Researcher: The target is a KOW domain-containing protein from Bdellovibrionota.

Target sequence: MIKKKVKSSKKVTTKVTKKKIASKSVKKNFHNYQIENAKTIQDCEEIAIVDAYDEYEQAAGWFTCLEEVFCDCNEVLFMGEVVQFKYFDQGETSVTAVIGKKGKTAKVSLESIESIELIKPSRLQALWHKAYLEYHS

Starting antibody, heavy chain (HC) then light chain (LC): VH: EVQLVQSGAEVKKPGSSVKVSCKASGYTADLRAIHWVRQAPGQGLEWIGYINSQSGFTKYAQKFQGRVTLTSDKSTSTAYMELSSLRSEDTAVYYCARREPLVRGLGVWGQGTTVTVSS VL: DIQMTQSPSSLSASVGDRVTITCRASEHIDDELSWYQQKPGKVPKLLIYNADDLQEGVPSRFSGSGSGTDFTLTISSLQPEDVATYYCQHTFNMKRTFGQGTRLEIK

Structure prediction before any mutation:
């Protein structure tokens, strides 16, 4: 019930400093980084925002990772109801889920959906969903 | 109810290619992921890979990397599996399958397509 | 790719027997394991997912257990209609691998 939208207080640096550092010297060889190899929330963040210079590019990174991780997900729970999961949608600074039922669709926030896989241990989907929510809290 | 209907049996020569189709119908014609599995005569099940029909993302078992290509056509709700450089050991029944709702298991299966590779 | 090894390759048991089939993964897969039953000439049927969750419509004499690398399918009291080949399959890290199968027959 208690939900507080808090910008991540885990400070990588100031926003300006974070962009410059991420774009210049911190970048390492991420060419072989596999989304499935993430083990911690920190791993997910590093993978999602590699080469991202601003919030829009960060949203694109998160979108790409989430689409792959949830590629095999056909349904989610939304407000206690099983609904069709169609795809994620990238906004300017965030990722939303496009859900559907009986031909109608809606865009909803990722904190408003659950899946059985997130409740029962599905390591990768649970990890990446949680990482997204913590990064955007 | 979701059904997966596959194309008919194929007889192929070694070195050629085969392309099997899998058409989804029913309440979720907009499939996200379709898995492909084969079974050689008297043998066990082998997972080949999957494709997401929305994004085009694929994953392949290592054994099939480089010889299999999975594609899909969203407008017809049809997935395709193409296997190239066929050999006699590729003789098998090829299934498409998808998950049951909210379950990671493959609960919806096509009827299978028999591919026979012989000279 | 993660390898799945089933034991035994085949077995015979009498109606009413408790039957146990095991599956070992080459690396830790948490509980991301499913069990399938395949009767001759039929498509595979999902029995168990998430290691121990029984699929709807599957008789309660079937159960699954295990986590990590070692998993077990149990039939508490074998019935004649349970003659089939049983497969495990992991779903870990967005891939899948079937075990080689276990053929179950009635004595």
């Amino acid at each position: 019930m208690i939900k507080k939208k808090v910008k991540s207080s885990k400070k990588v640096t100031t926003k300006v400093t974070k962009k410059k550092i991420a774009s210049k010297s911190v970048k390492k060889n991420f060419h072989n980084y596999q989304i499935e190899n993430a083990k911690t929330i920190q791993d997910c963040e590093e993978i999602a925002i590699v080469d991202a210079y601003d919030e829009y590019e960060q949203a694109a990174g998160w979108f790409t990772c989430l689409e792959e991780v949830f590629c095999d997900c056909n349904e989610v729970l939304f407000m206690g109801e099983v609904v069709q999961f169609k795809y994620f949608d990238q906004g300017e600074t965030s990722v939303t889920a496009v859900i559907g039922k009986k031909g109608k669709t809606a865009k909803v926030s990722l904190e408003s959906i659950e899946s059985i896989e997130l409740i029962k241990p599905s390591r990768l989907q649970a990890l990446w969903h949680k990482a997204y929510l913590e990064y955007h809290s | 109810e979701v059904q997966l209907v596959q194309s008919g049996a194929e007889v192929k020569k070694p070195g050629s290619s085969v392309k099997v189709s899998c058409k989804a119908s029913g309440y979720t014609a907009d499939l996200r992921a379709i898995h492909w599995v084969r079974q050689a005569p008297g043998q066990g099940l082998e997972w080949i890979g999957y494709i997401n029909s929305q994004s085009g993302f694929t994953k392949y078992a290592q054994k099939f990397q480089g010889r299999v290509t999975l594609t899909s056509d969203k407008s017809t709700s049809t997935a395709y599996m193409e296997l190239s450089s066929l050999r006699s050991e590729d003789t098998a029944v090829y299934y498409c399958a998808r998950r049951e709702p909210l379950v990671r298991g493959l609960g919806v299966w096509g009827q299978g397509t028999t591919v026979t590779v012989s000279s | 790719d993660i390898q799945m090894t089933q034991s035994p390759s085949s077995l015979s048991a009498s109606v009413g027997d408790r039957v146990t089939i095991t599956c070992r993964a080459s690396e830790h897969i948490d509980d991301e394991l499913s069990w399938y039953q395949q009767k001759p000439g039929k498509v595979p049927k999902l029995l168990i997912y998430n290691a121990d969750d029984l699929q709807e419509g599957v008789p309660s004499r079937f159960s699954g257990s295990g986590s990590g690398t070692d998993f077990t399918l149990t039939i508490s009291s074998l019935q004649p209609e349970d003659v089939a080949t049983y497969y495990c399959q992991h779903t870990f890290n967005m891939k899948r691998t079937f075990g080689q199968g276990t053929r179950l027959e009635i004595k």

Structures and binding effects here are all computational predictions; no laboratory measurements were used.

Counting residues sequentially along each chain, take HC Leu102Gly with HC Arg104Tyr, both in CDR-H3. Leu102 packs against the target's Glu75. Arg104 lies against the target's Glu117 and Ser122 and hydrogen-bonds to the backbone of Pro121. How does the pair fare?

Modeller: Predicted binding is reduced, so the starting antibody remains the baseline. Neither new side chain is placed reliably in the model. Glycine has no side chain to pack with, and tyrosine lacks arginine's positive charge, which probably suits the acidic Glu117. The pair alone can't show which loss matters more.

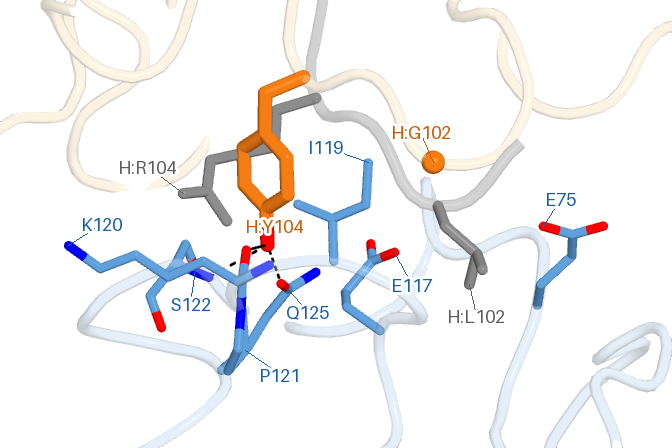
Close-up of HC Leu102Gly and Arg104Tyr, old side chains in gray and new ones in orange, with target residues including Glu75, Glu117, Pro121 and Ser122 in blue. Dashes in these pictures mark polar contacts in a single prediction; the discussion ignores those that don't recur across predictions.

Researcher: Next, HC Arg32Leu in CDR-H1 with LC Glu32Asn in CDR-L1. The arginine hydrogen-bonds to the backbone of the target's Phe70, Cys73 and Lys86 and packs on Cys71, Phe85 and Lys86. The glutamate touches the target's Ser122 and hydrogen-bonds to the backbone of Arg123.

Modeller: This design comes out behind in the prediction, and the baseline stays. HC Leu32 now rests on the target's Asn74 and Gln84, while LC Asn32 keeps only Ser122. A likely factor is the loss of polar contacts: leucine's side chain cannot hydrogen-bond at all. The two effects remain unseparated.

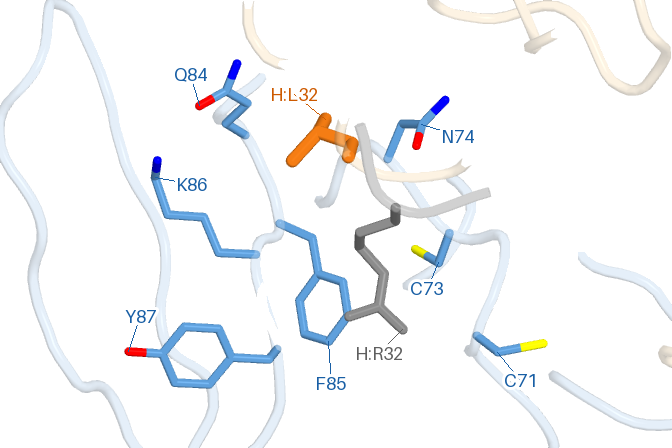
Close-up of HC Arg32Leu with target residues including Cys71, Cys73, Asn74, Gln84 and Lys86.

Researcher: What about HC Arg99Met in CDR-H3 plus LC Phe92Ile in CDR-L3? Arg99 forms salt bridges with the target's Asp72 and Glu117, and also packs on Asp72 and hydrogen-bonds to its backbone. Phe92 packs on the target's Arg123.

Modeller: Predicted binding is essentially unchanged, and the pair is not carried forward. Met99 still packs on Asp72, and its backbone hydrogen-bonds to the target's Asn74; Ile92 has no lasting contact. Those remaining Met99 contacts may offset some of the lost charge pairing, but the contacts don't fully explain why the design holds level.

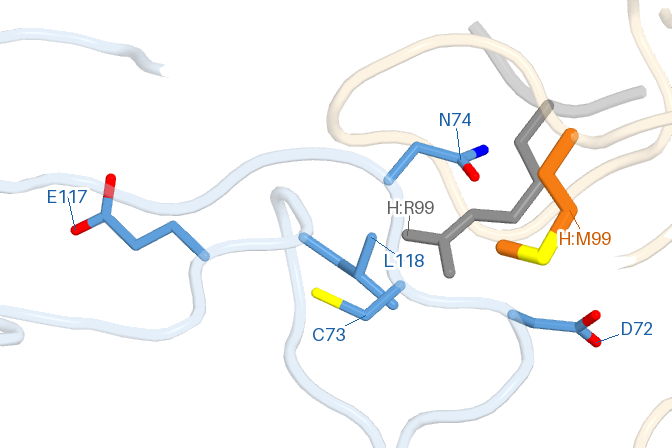
Close-up of HC Arg99Met with the target's Asp72, Cys73, Asn74, Glu117 and Leu118.

Researcher: Now HC Arg104Tyr by itself, with Arg104 still making the Glu117, Ser122 and Pro121 contacts described earlier.

Modeller: Even alone, the substitution is predicted to be damaging, and the baseline doesn't move. Tyr104 keeps its packing on the target's Ser122 but loses Glu117 and the hydrogen bond to Pro121. An aromatic ring can fill space here, but it brings no positive charge to an acidic neighbor, which is the probable weakness.

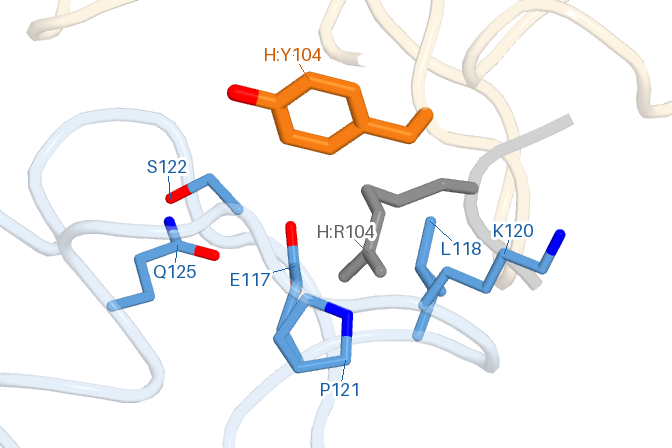
Close-up of HC Arg104Tyr with target residues including Glu117, Lys120, Pro121 and Ser122.

Researcher: And HC Arg104Thr, a much smaller polar residue replacing the same arginine and its same three contacts?

Modeller: It is expected to be a much weaker binder, so Arg104 stays in the baseline. The model gives Thr104 no dependable position against the target. Threonine is both uncharged and short, so it probably cannot replace either arginine's charge or its reach.

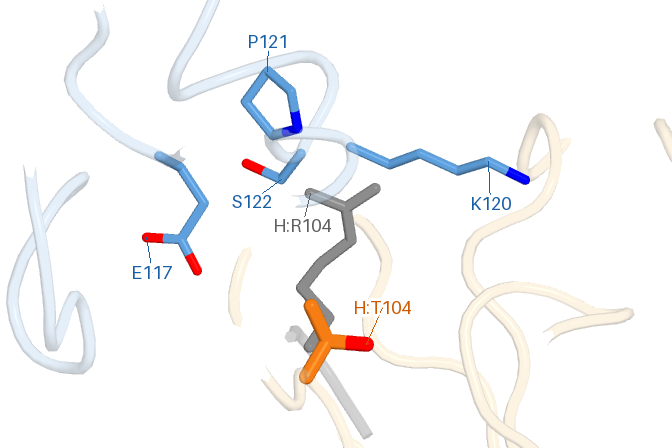
Close-up of HC Arg104Thr with the target's Glu117, Lys120, Pro121 and Ser122.

Researcher: Consider HC Pro101Arg with HC Arg104Leu, both in CDR-H3. Pro101 packs on the target's Glu75, and Arg104 has the contacts already given.

Modeller: Predicted affinity falls, and neither substitution is kept. Both new side chains are poorly resolved in the model. Leucine removes the charge at 104, as tyrosine and threonine do, which may contribute. The new arginine at 101 could in principle suit Glu75, but no reliable contact appears, and its separate effect is unknown.

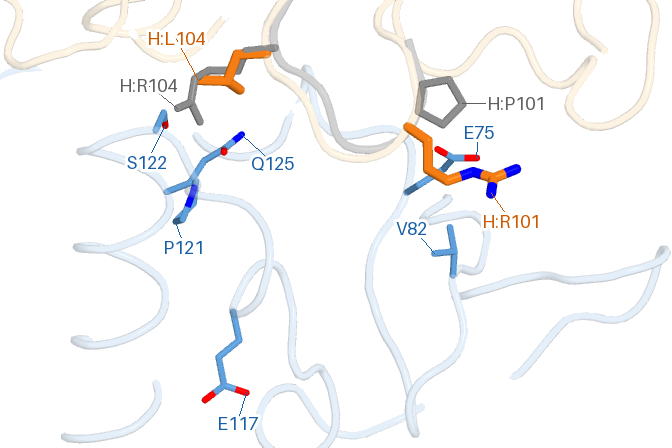
Close-up of HC Pro101Arg and Arg104Leu with target residues including Glu75, Glu117, Pro121 and Ser122.

Researcher: In CDR-H2, HC Phe57Tyr adds a hydroxyl to a ring that packs on the target's Glu68. What does that do?

Modeller: The substitution is predicted to be advantageous, and Tyr57 enters the baseline. It packs on the target's Glu67, Glu68 and Cys71 and hydrogen-bonds to Glu68. The likely reason is that tyrosine keeps the aromatic surface while its hydroxyl offers a polar partner to the acidic side chain.

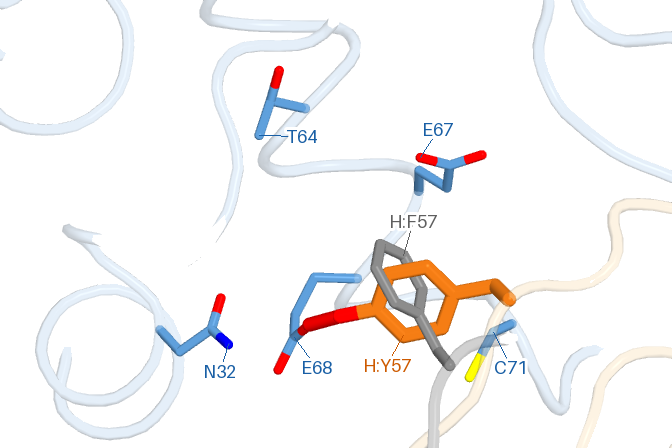
Close-up of HC Phe57Tyr with target residues including Glu67, Glu68 and Cys71.

Researcher: On that baseline, try HC Leu102Ile in CDR-H3 with LC Arg96Lys in CDR-L3. Leu102 now packs on the target's Leu118 and makes a backbone hydrogen bond to Glu75; Arg96 forms a salt bridge with the target's Asp72.

Modeller: Predicted binding is greatly reduced, and the Tyr57 baseline stands. Neither replacement is placed with confidence. Both are chemically mild, since isoleucine stays hydrophobic and lysine stays positive, so the contacts don't explain the size of the drop. Nor can it be assigned to one position.

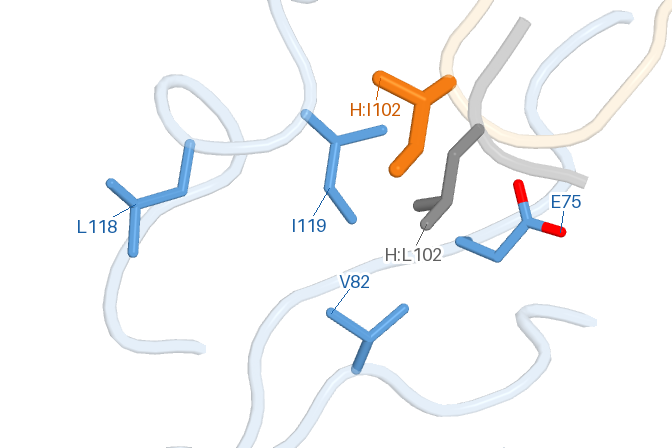
Close-up of HC Leu102Ile with the target's Glu75, Val82, Leu118 and Ile119.

Researcher: LC Asn93Trp is another CDR-L3 substitution. Asn93 packs on the target's Glu36, hydrogen-bonds to that residue's backbone, and hydrogen-bonds to Arg123.

Modeller: This one falls far behind the baseline in the prediction and is dropped. The model finds no trustworthy placement for Trp93. Tryptophan is far larger than asparagine and less able to hydrogen-bond, so it probably neither fits the space nor replaces the polar contacts.

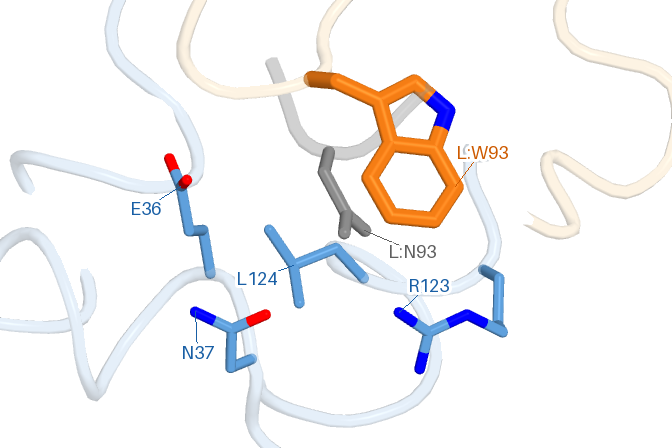
Close-up of LC Asn93Trp with the target's Glu36, Asn37, Arg123 and Leu124.

Researcher: Next come HC Arg32Asn in CDR-H1 and HC Tyr50Phe in CDR-H2. In this baseline Arg32 packs on the target's Asn74 and forms a salt bridge with Glu75, while Tyr50 packs on Cys71 and Asp72.

Modeller: Together they are predicted to be tolerated, with no clear gain, so the baseline keeps Arg32 and Tyr50. Asn32 still packs on Asn74 but loses the salt bridge. Phe50 retains both of its neighbors, plausibly because the ring, rather than the hydroxyl, supplies that packing.

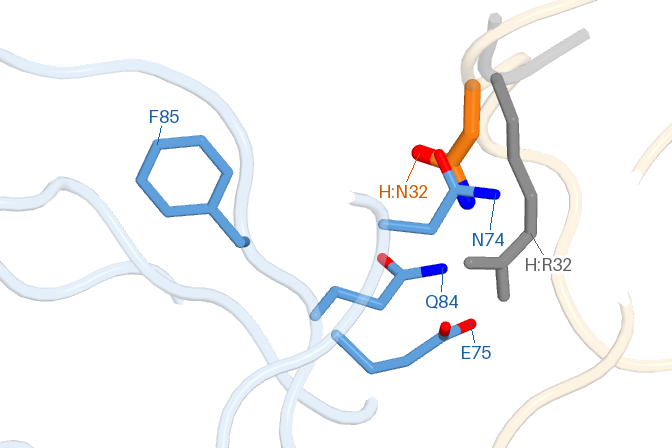
Close-up of HC Arg32Asn with the target's Asn74, Glu75, Gln84 and Phe85.

Researcher: Then HC Gln54Tyr in CDR-H2 with LC Met94Leu in CDR-L3. Gln54 packs on the target's Lys86; Met94 packs on Glu36, Glu68, Val69 and Leu124.

Modeller: Predicted affinity rises strongly, and both substitutions join the baseline. Tyr54 packs on the target's Lys86 and Tyr87 and hydrogen-bonds to Gln84, while Leu94 keeps all four of methionine's neighbors. Tyrosine's larger aromatic surface and hydroxyl are a plausible source of benefit, but the pair doesn't reveal how the gain is shared.

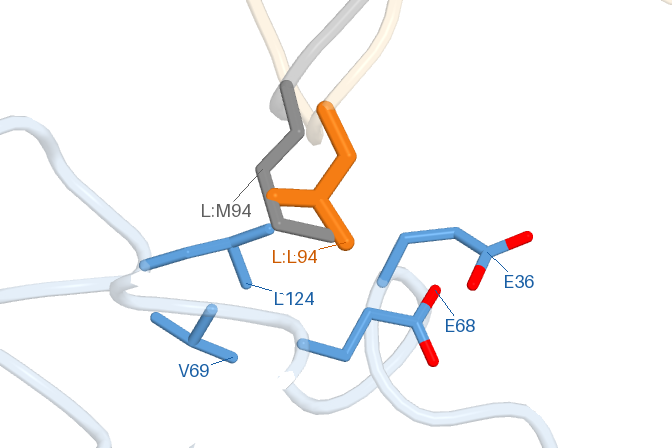
Close-up of LC Met94Leu with the target's Glu36, Glu68, Val69 and Leu124.

Researcher: With Leu94 now in place against those same four residues, what does LC Leu94Tyr do?

Modeller: It is expected to be a weaker binder, so Leu94 remains. Tyr94 packs on the target's Val69 and Cys71 and hydrogen-bonds to the backbone of Val69, but gives up Glu36, Glu68 and Leu124. The bulkier, more polar side chain probably suits this partly hydrophobic site less well than leucine.

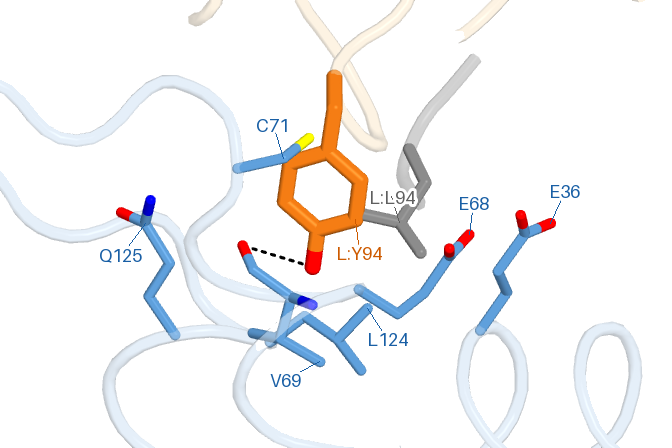
Close-up of LC Leu94Tyr with target residues including Glu36, Glu68, Val69, Cys71 and Leu124.

Researcher: Consider HC Tyr54Gln, which restores the starting residue, alongside HC Glu100Ile in CDR-H3. Tyr54 has its Gln84, Lys86 and Tyr87 contacts; Glu100 makes a backbone hydrogen bond to the target's Asn74.

Modeller: The design is predicted to bind much more weakly, and the baseline is unchanged. Gln54 touches only the target's Tyr87, and Ile100 has no lasting contact. Losing tyrosine's aromatic surface may contribute, but Glu100Ile changes at the same time, so the drop cannot be pinned on position 54.

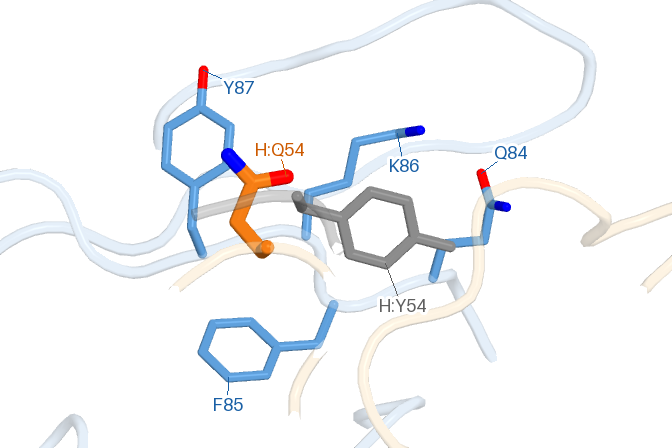
Close-up of HC Tyr54Gln with the target's Gln84, Phe85, Lys86 and Tyr87.

Researcher: How about LC Asp31Leu in CDR-L1? Asp31 packs on the target's Lys120 and forms a salt bridge with it.

Modeller: Predicted binding is reduced, and Asp31 is retained. Leu31 makes no steady contact with the target. LC Asp52 and Asp53 now form salt bridges with Lys120, yet that doesn't rescue the prediction. Replacing a negative side chain with a hydrophobic one beside a lysine is the likely problem.

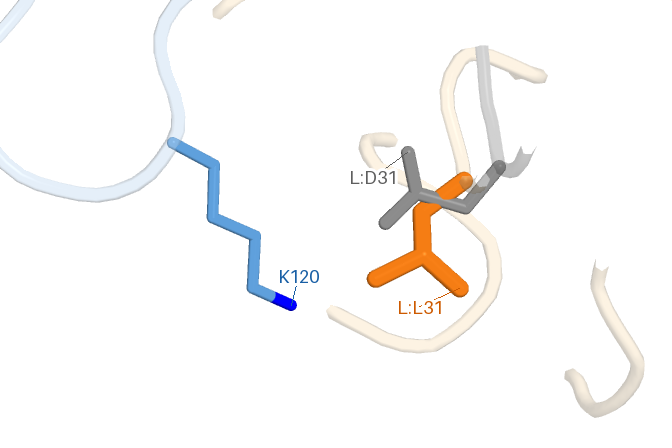
Close-up of LC Asp31Leu with the target's Lys120.

Researcher: Which design leads overall, and what does this target want from a binder?

Modeller: The leader carries HC Gln54Tyr, HC Phe57Tyr and LC Met94Leu, and is predicted to bind far better than the starting antibody.

Final design, HC then LC: VH: EVQLVQSGAEVKKPGSSVKVSCKASGYTADLRAIHWVRQAPGQGLEWIGYINSYSGYTKYAQKFQGRVTLTSDKSTSTAYMELSSLRSEDTAVYYCARREPLVRGLGVWGQGTTVTVSS VL: DIQMTQSPSSLSASVGDRVTITCRASEHIDDELSWYQQKPGKVPKLLIYNADDLQEGVPSRFSGSGSGTDFTLTISSLQPEDVATYYCQHTFNLKRTFGQGTRLEIK

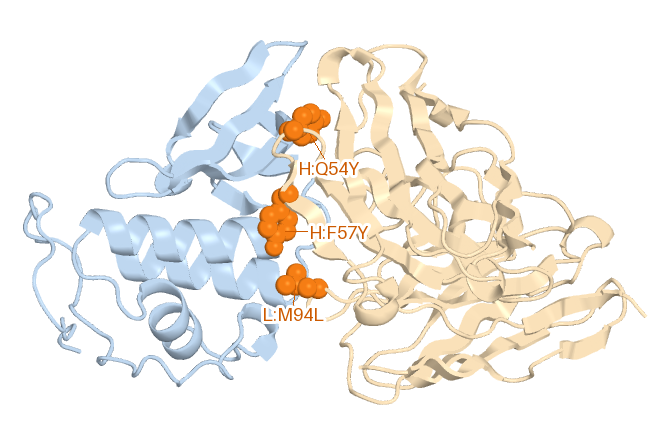
The whole final complex, target in pale blue and antibody in pale orange, with the substituted side chains as orange spheres.

The predictions favor matching side chains to a mixed surface. In CDR-H2, tyrosine at HC 57 is preferred to phenylalanine beside the target's Glu67 and Glu68. Tyrosine at HC 54 looks favorable near Gln84, Lys86 and Tyr87, though it was never tested alone.

In CDR-H3, keep arginine at HC 104: tyrosine and threonine each weaken the prediction by themselves, and leucine does no better in a pair. HC Leu102 and LC Arg96 are best left alone, since even mild changes made together are predicted to be costly, for reasons still unclear.

On the light chain, the predictions favor a compact hydrophobic residue at 94, with leucine ahead of tyrosine; asparagine at 93, where tryptophan is damaging; and aspartate at 31, facing Lys120. There seems to be more freedom at HC 99 with LC 92, and at HC 32 with HC 50, where the paired changes to Met and Ile, and to Asn and Phe, are tolerated. Leucine at HC 32 is less promising, although it was paired with LC Glu32Asn.

Overall, avoid removing charge opposite Glu117 or Lys120, and avoid forcing bulk into the site of LC Asn93.